A phenylalanine sits on a strand of the target, the single-stranded DNA-binding protein from Carnobacteriaceae, in a site that mixes valines and a proline with charged side chains. The binder is an antibody Fv.

Target sequence: MNQVNVIGRLVRDIELKDLGEGKQVMNNTVAVSTNFKKEGGQDTDFIPIVAWNKTAALMHQYCKKGSLIGLSGRIQSRSYVNKENETVYVVEMVVNTVNFLSSKPKEETQSSIPALSSAAGTIPAQ

Starting binder sequences: VH: QVQLVESGGGLVQPGGSLRLSCAASGFTFDDYIMSWVRQAPGKGLEWVSAIMEWLGYIYYADSVKGRFTISRDNSKNTLYLQMNSLRAEDTAVYYCARLKWFDNNILAIDVWGQGTLVTVSS VL: QSALTQPASVSGSPGQSITISCTGTSSDLGRYSFVSWYQQHPGKAPKLMIYGNSYRRSGVSNRFSGSKSGNTASLTISGLQAGDEADYYCSSTGFSSIRTVFGTGTKVEIK

Every structure and every effect on binding described here comes from computation, not experiment. Residues are numbered sequentially along each chain, not by an antibody scheme. Each mutant is made from and compared with the parent, the best design so far.

## Mutant 1

How would heavy-chain Ile58Ser + Asn105Leu + light-chain Asn53Lys change the interaction with the target?

They are predicted to weaken it greatly. In the parent, heavy-chain Asn105 hydrogen-bonds to target Arg12, Thr29 and the Asn28 backbone, which a leucine side chain cannot do. Light-chain Asn53 rests against target Glu86, while heavy-chain Ile58 has no lasting contact. The mutant cannot be placed reliably, so the cause remains open.

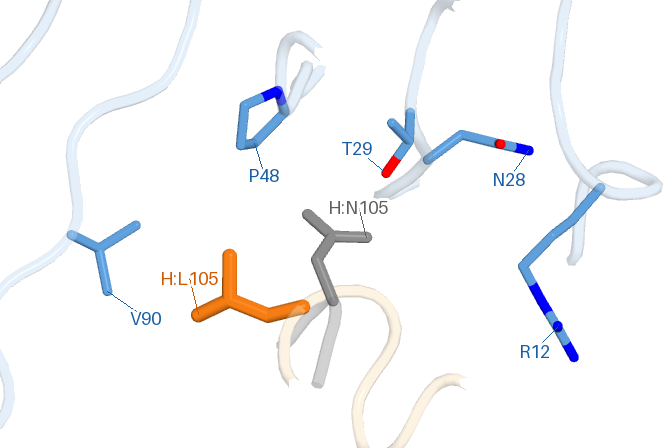
Heavy-chain Asn105Leu, with the old side chain gray, the new one orange, and target Arg12, Asn28, Thr29, Pro48 and Val90 blue. These views use one predicted model apiece and draw its polar contacts as dashes; the text goes by what most predictions agree on, which may be fewer bonds.

## Mutant 2

Would you expect heavy-chain Trp54Val to help the binder engage the target?

No, predicted engagement suffers badly. This CDR-H2 tryptophan lies against target Leu10, Val11, Lys65 and Gly66 and hydrogen-bonds to the Val11 backbone. No dependable model of the mutant complex emerges, but valine is probably too small to cover that patch.

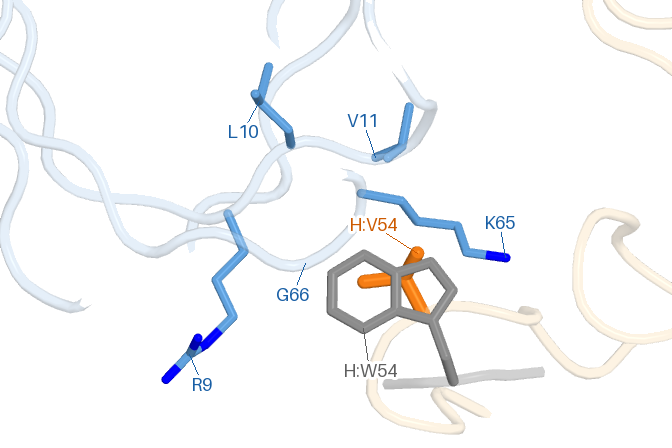
Heavy-chain Trp54Val beside target Arg9, Leu10, Val11, Lys65 and Gly66.

## Mutant 3

How does light-chain Arg31His compare with the parent in predicted affinity?

It falls short in the model. Both side chains lean on target Tyr89 from CDR-L1, and heavy-chain Asn105 even gains contact with target Pro48. The contacts do not explain the decline.

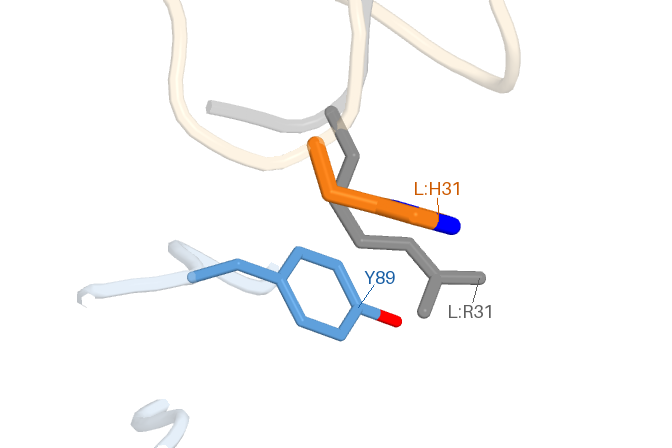
Light-chain Arg31His beside target Tyr89.

## Mutant 4

Could heavy-chain Trp101Tyr + light-chain Phe95Gln + Ile98Trp boost binding?

No, they reduce predicted binding. In the parent, heavy-chain Trp101 covers target Val11 and Arg12, while light-chain Phe95 and Ile98 meet target Pro48 and Phe46, respectively. Changing size and polarity across these largely nonpolar contacts may spoil the fit, but the mutant's placement is uncertain and no single mutation can be blamed.

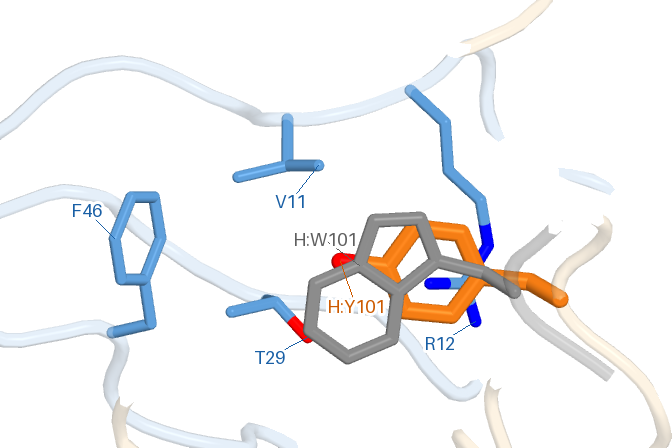
Heavy-chain Trp101Tyr beside target Val11, Arg12, Thr29 and Phe46.

## Mutant 5

Is the heavy-chain Asp31Phe + Ile58Leu + light-chain Ser54Thr version a better binder than the parent?

No, it is predicted to be far poorer. Phenylalanine cannot keep the salt bridge from heavy-chain Asp31 to target Lys65. Threonine adds bulk where light-chain Ser54 hydrogen-bonds to target Asn82 and Glu86, and heavy-chain Ile58 has no regular partner on the target. Without a trustworthy mutant structure, these effects cannot be separated.

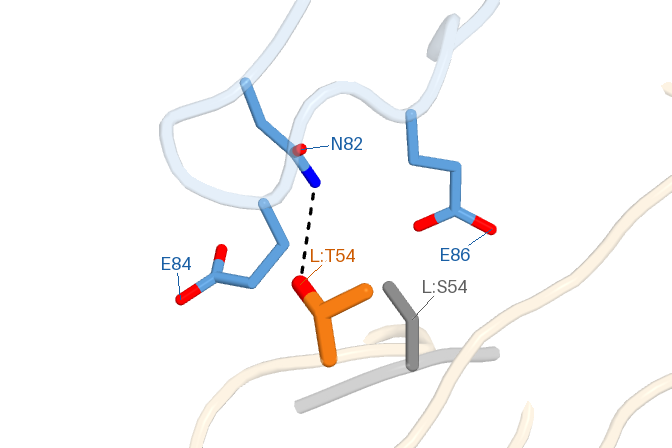
Light-chain Ser54Thr beside target Asn82, Glu84 and Glu86.

## Mutant 6

What would heavy-chain Asp30Tyr + Asp103Met do to the interaction?

They are expected to weaken it sharply. Heavy-chain Asp30 hydrogen-bonds through its backbone to target Lys65, and Asp103 in CDR-H3 only grazes target Lys17. Removing negative charges near lysines may be costly, though the mutant settles into no clear binding mode that could confirm this.

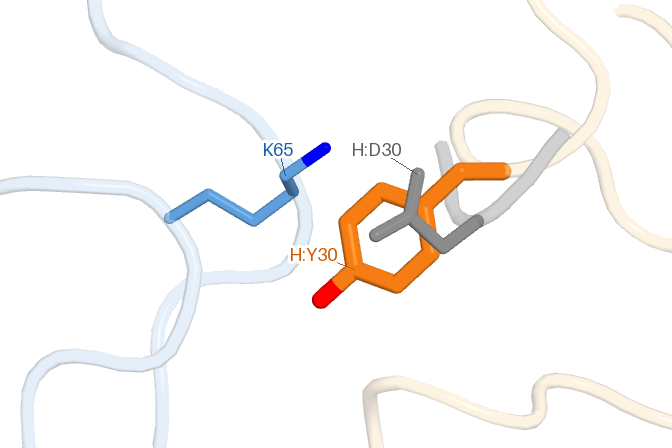
Heavy-chain Asp30Tyr beside target Lys65.

## Mutant 7

Should heavy-chain Asn105His help the binder engage the target?

Yes, it is predicted to help, and this mutant becomes the parent. The CDR-H3 residue gives up its hydrogen bonds to target Arg12, Asn28 and Thr29, instead resting on Pro48 and Val90 and hydrogen-bonding to Glu92. Histidine plausibly suits this spot because its ring offers both a packing face and a polar edge. The binder also shifts, and heavy-chain Tyr59, Trp101 and Asn104 gain packing against target Thr44, Phe46 and Asn27, respectively.

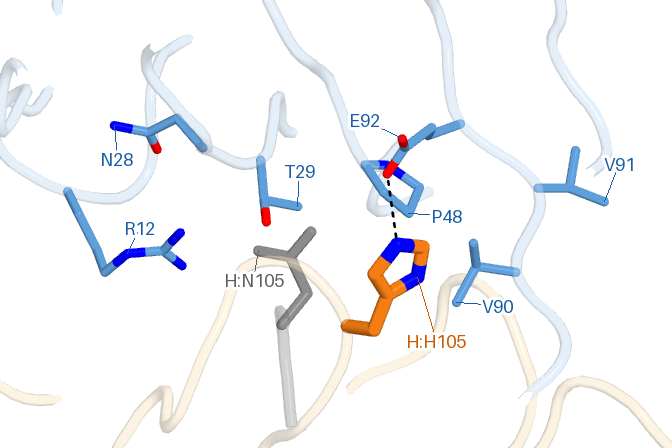
Heavy-chain Asn105His among target Arg12, Asn28, Thr29, Pro48, Val90 and Glu92.

## Mutant 8

How does heavy-chain His105Met + light-chain Ser96Ile measure up to the parent?

Its predicted affinity is much lower. Methionine still meets target Pro48 and Val90 but loses the hydrogen bond to Glu92. The CDR-L3 isoleucine keeps a backbone hydrogen bond with target Phe46, but its packing moves from that residue to the acidic Asp45. Despite some gains elsewhere, the salt bridge from light-chain Arg56 to target Glu84 also goes. Either mutation could be responsible.

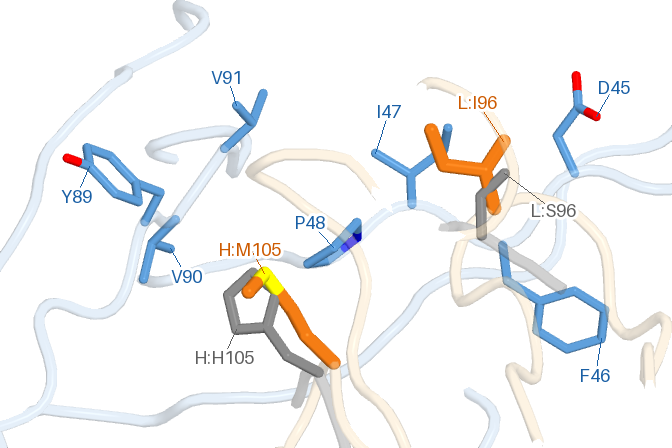
Heavy-chain His105Met + light-chain Ser96Ile beside target Asp45, Phe46, Pro48 and Val90.

## Mutant 9

Could heavy-chain Leu55Gln + Tyr59Thr + His105Phe tighten binding?

No, modelled binding weakens. Phenylalanine lies against target Pro48, Val90 and Glu92 without histidine's hydrogen bond. In CDR-H2, the short threonine loses tyrosine's hydrogen bond and packing with target Thr44, although the glutamine picks up target Arg9. The lost hydrogen bonds are a plausible cause, but neither is tested alone.

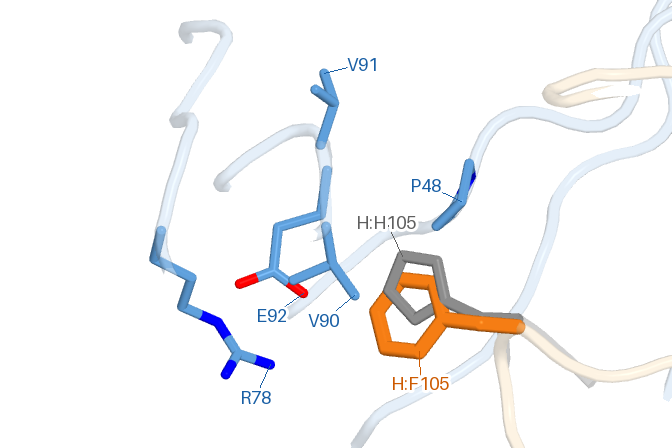
Heavy-chain His105Phe beside target Pro48, Arg78, Val90, Val91 and Glu92.

## Mutant 10

Does heavy-chain Trp54Leu + light-chain Ser54Asn make a better binder than the parent?

No, the prediction is a much poorer one. The tryptophan spans target Arg9, Leu10, Val11, Lys65 and Gly66, whereas leucine reaches only Lys65. The light-chain asparagine preserves serine's contacts with target Asn82, Glu84 and Glu86. Heavy-chain Asn104 also loses its hydrogen bond to target Glu92. Taken with heavy-chain Trp54Val, this suggests that the missing large ring is the main problem.

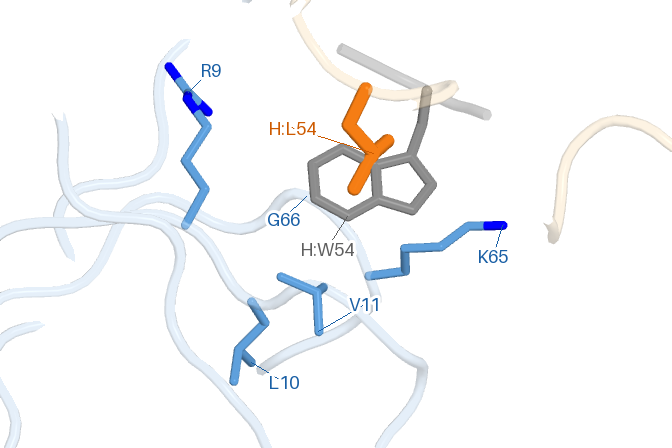
Heavy-chain Trp54Leu beside target Arg9, Leu10, Val11, Lys65 and Gly66.

## Mutant 11

How would heavy-chain Tyr57Phe + Ile109Pro + light-chain Leu29Ile alter the interaction?

They are predicted to strengthen it, and all three pass into the new parent. Heavy-chain position 57 loses its hydroxyl and goes from brushing target Ala31 and Thr44 to brushing Asp43. The other two positions make no sustained target contact before or after. The contacts leave the gain unexplained, though an effect on loop shape, such as proline stiffening CDR-H3, is possible.

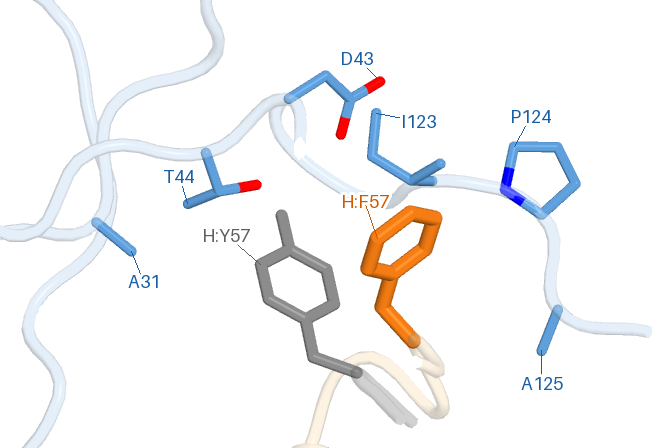
Heavy-chain Tyr57Phe near target Ala31, Asp43 and Thr44.

## Mutant 12

Would you expect light-chain Ser33Gly to aid engagement?

No, computed engagement seems unaffected, and the parent keeps its serine. Neither residue at this CDR-L1 position holds a contact with the target, so removing the side chain probably gives up little.

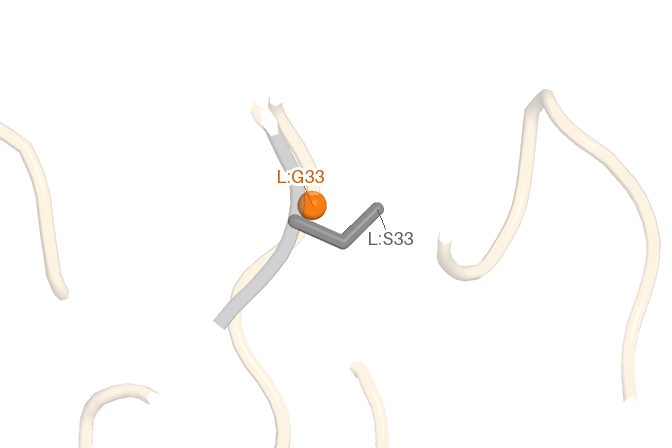
Light-chain Ser33Gly, with no target residue close enough to be drawn.

## Mutant 13

Where does heavy-chain Phe57Ile + Trp101Glu + light-chain Asn53His stand relative to the parent?

It falls far short in predicted affinity. Heavy-chain Trp101 covers target Val11, Arg12, Thr29 and Phe46 in the parent, and a smaller, charged glutamate seems ill suited to that partly nonpolar surface. Light-chain Asn53 hydrogen-bonds to target Glu86, while heavy-chain Phe57 only skims target Asp43. The mutant has no reliable bound structure, so each mutation's share is unknown.

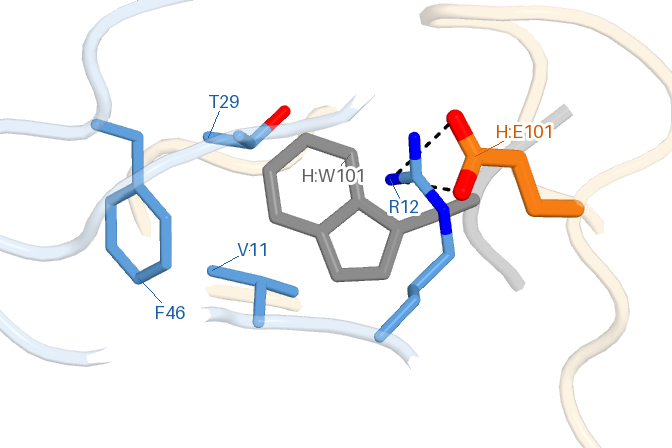
Heavy-chain Trp101Glu beside target Val11, Arg12, Thr29 and Phe46.

## Mutant 14

Could heavy-chain Asp31Arg + light-chain Tyr32Asn + Ser54Lys improve the hold on the target?

No, they are expected to loosen it. The asparagine loses tyrosine's packing along target Tyr89, Val90 and Val91. The lysine trades serine's hydrogen bonds to target Asn82 and Glu86 for a salt bridge with Glu86, and the arginine scarcely reaches target Asp13 and Lys65. The binder shifts, gaining some CDR-H2 contacts while heavy-chain Trp101 leaves target Thr29 and Phe46. Lost aromatic packing may outweigh the gains.

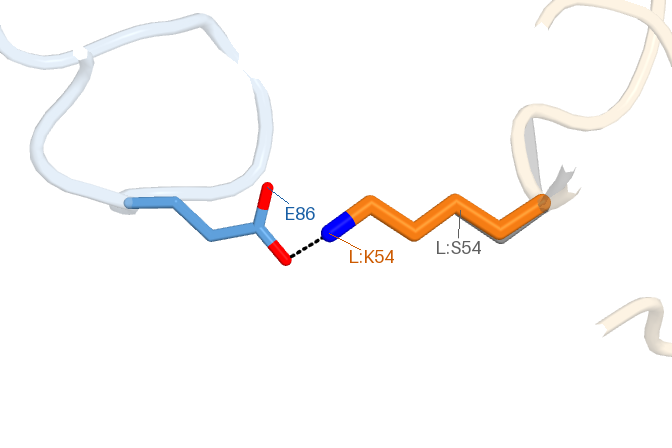
Light-chain Ser54Lys beside target Glu86, with the old binder laid onto the new pose.

## Mutant 15

Is the heavy-chain Met52Ile + light-chain Phe95Gly version a better binder than the parent?

Yes, it is predicted to be better, and both mutations are kept. Isoleucine rests on target Phe46 as methionine does. Glycine gives up phenylalanine's packing with target Pro48 and only grazes Thr44 and Phe46. Heavy-chain Trp54 regains its hydrogen bond to the target Val11 backbone, while heavy-chain Glu53 and light-chain Asn53 lose contacts. Less bulk in CDR-L3 might let the loops settle, but the contacts offer no clear explanation and neither mutation earns sole credit.

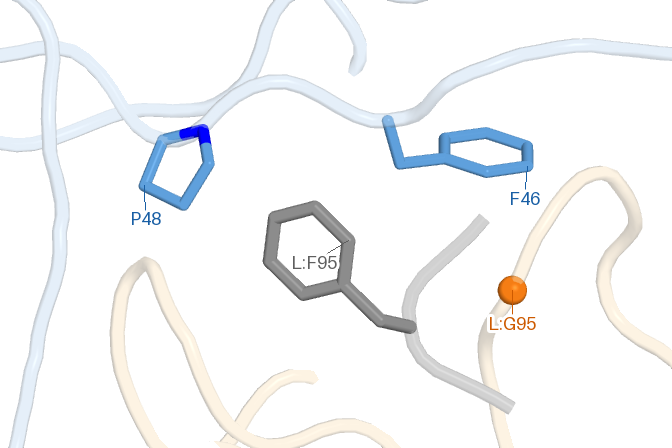
Light-chain Phe95Gly beside target Phe46 and Pro48.

## Mutant 16

How would heavy-chain Ile52Glu + light-chain Tyr32Trp + Arg56Ala affect the interaction?

They are computed to weaken it severely. Glutamate hydrogen-bonds to target Thr44 but abandons the nonpolar contact with Phe46, and alanine removes the salt bridge to target Glu84. Tryptophan retains tyrosine's contacts with target Tyr89, Val90 and Val91, which makes the other two mutations likelier culprits. Heavy-chain Trp54 also leaves target Lys65 and meets Ala31 and Phe46.

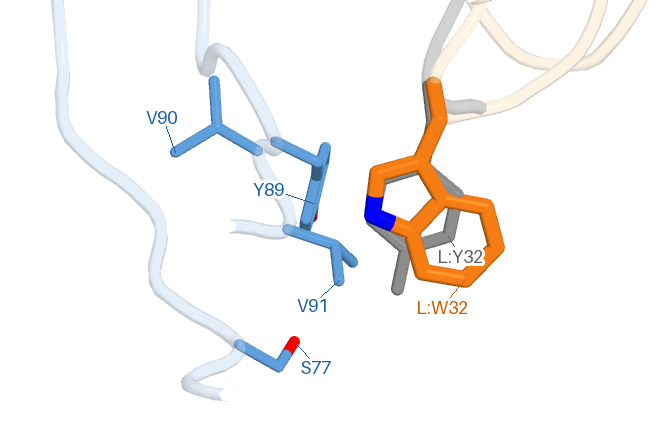
Light-chain Tyr32Trp beside target Ser77, Tyr89, Val90 and Val91.

## What this target wants

The best design carries heavy-chain Met52Ile + Tyr57Phe + Asn105His + Ile109Pro and light-chain Leu29Ile + Phe95Gly. It is predicted to bind far better than the starting design.

Final binder sequences: VH: QVQLVESGGGLVQPGGSLRLSCAASGFTFDDYIMSWVRQAPGKGLEWVSAIIEWLGFIYYADSVKGRFTISRDNSKNTLYLQMNSLRAEDTAVYYCARLKWFDNHILAPDVWGQGTLVTVSS VL: QSALTQPASVSGSPGQSITISCTGTSSDIGRYSFVSWYQQHPGKAPKLMIYGNSYRRSGVSNRFSGSKSGNTASLTISGLQAGDEADYYCSSTGGSSIRTVFGTGTKVEIK

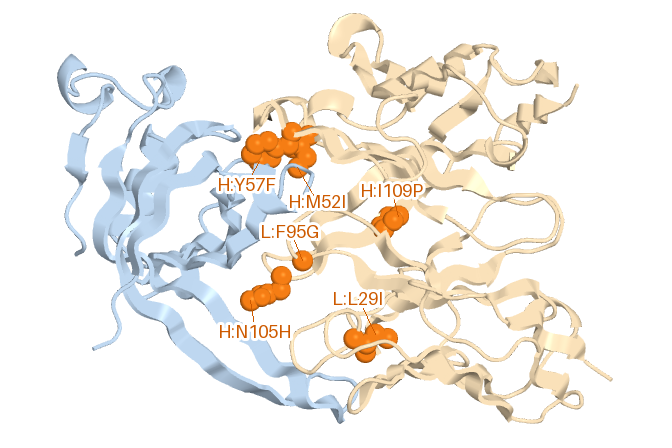
The whole final complex, with the target pale blue, the binder pale orange and the side chains that differ from the start as orange spheres.

The predictions most clearly favor two heavy-chain residues: tryptophan at 54, spreading over target Val11 and Lys65, and histidine at 105, combining packing against target Pro48 and Val90 with a hydrogen bond to Glu92. They also prefer arginine to histidine at light-chain 31, beside target Tyr89.

The remaining preferences rest on combined mutations and modelled contacts, so they are less certain. Around target Phe46, the predictions favor nonpolar side chains: heavy-chain Ile52 and Trp101 and light-chain Ile98. An aromatic ring at light-chain 32 suits the target strand from Tyr89 to Val91. Polar partners complete the interface, with heavy-chain Asp31 facing target Lys65, heavy-chain Tyr59 and Asn104 bonding to target Thr44 and Glu92, and light-chain Ser54 and Arg56 engaging target Asn82, Glu84 and Glu86.

The predictions argue against shrinking either heavy-chain tryptophan, putting a charge in place of the nonpolar contacts with target Phe46, or stripping away those polar partners. Bulk is not favored everywhere, however: the best design does without the ring at light-chain 95.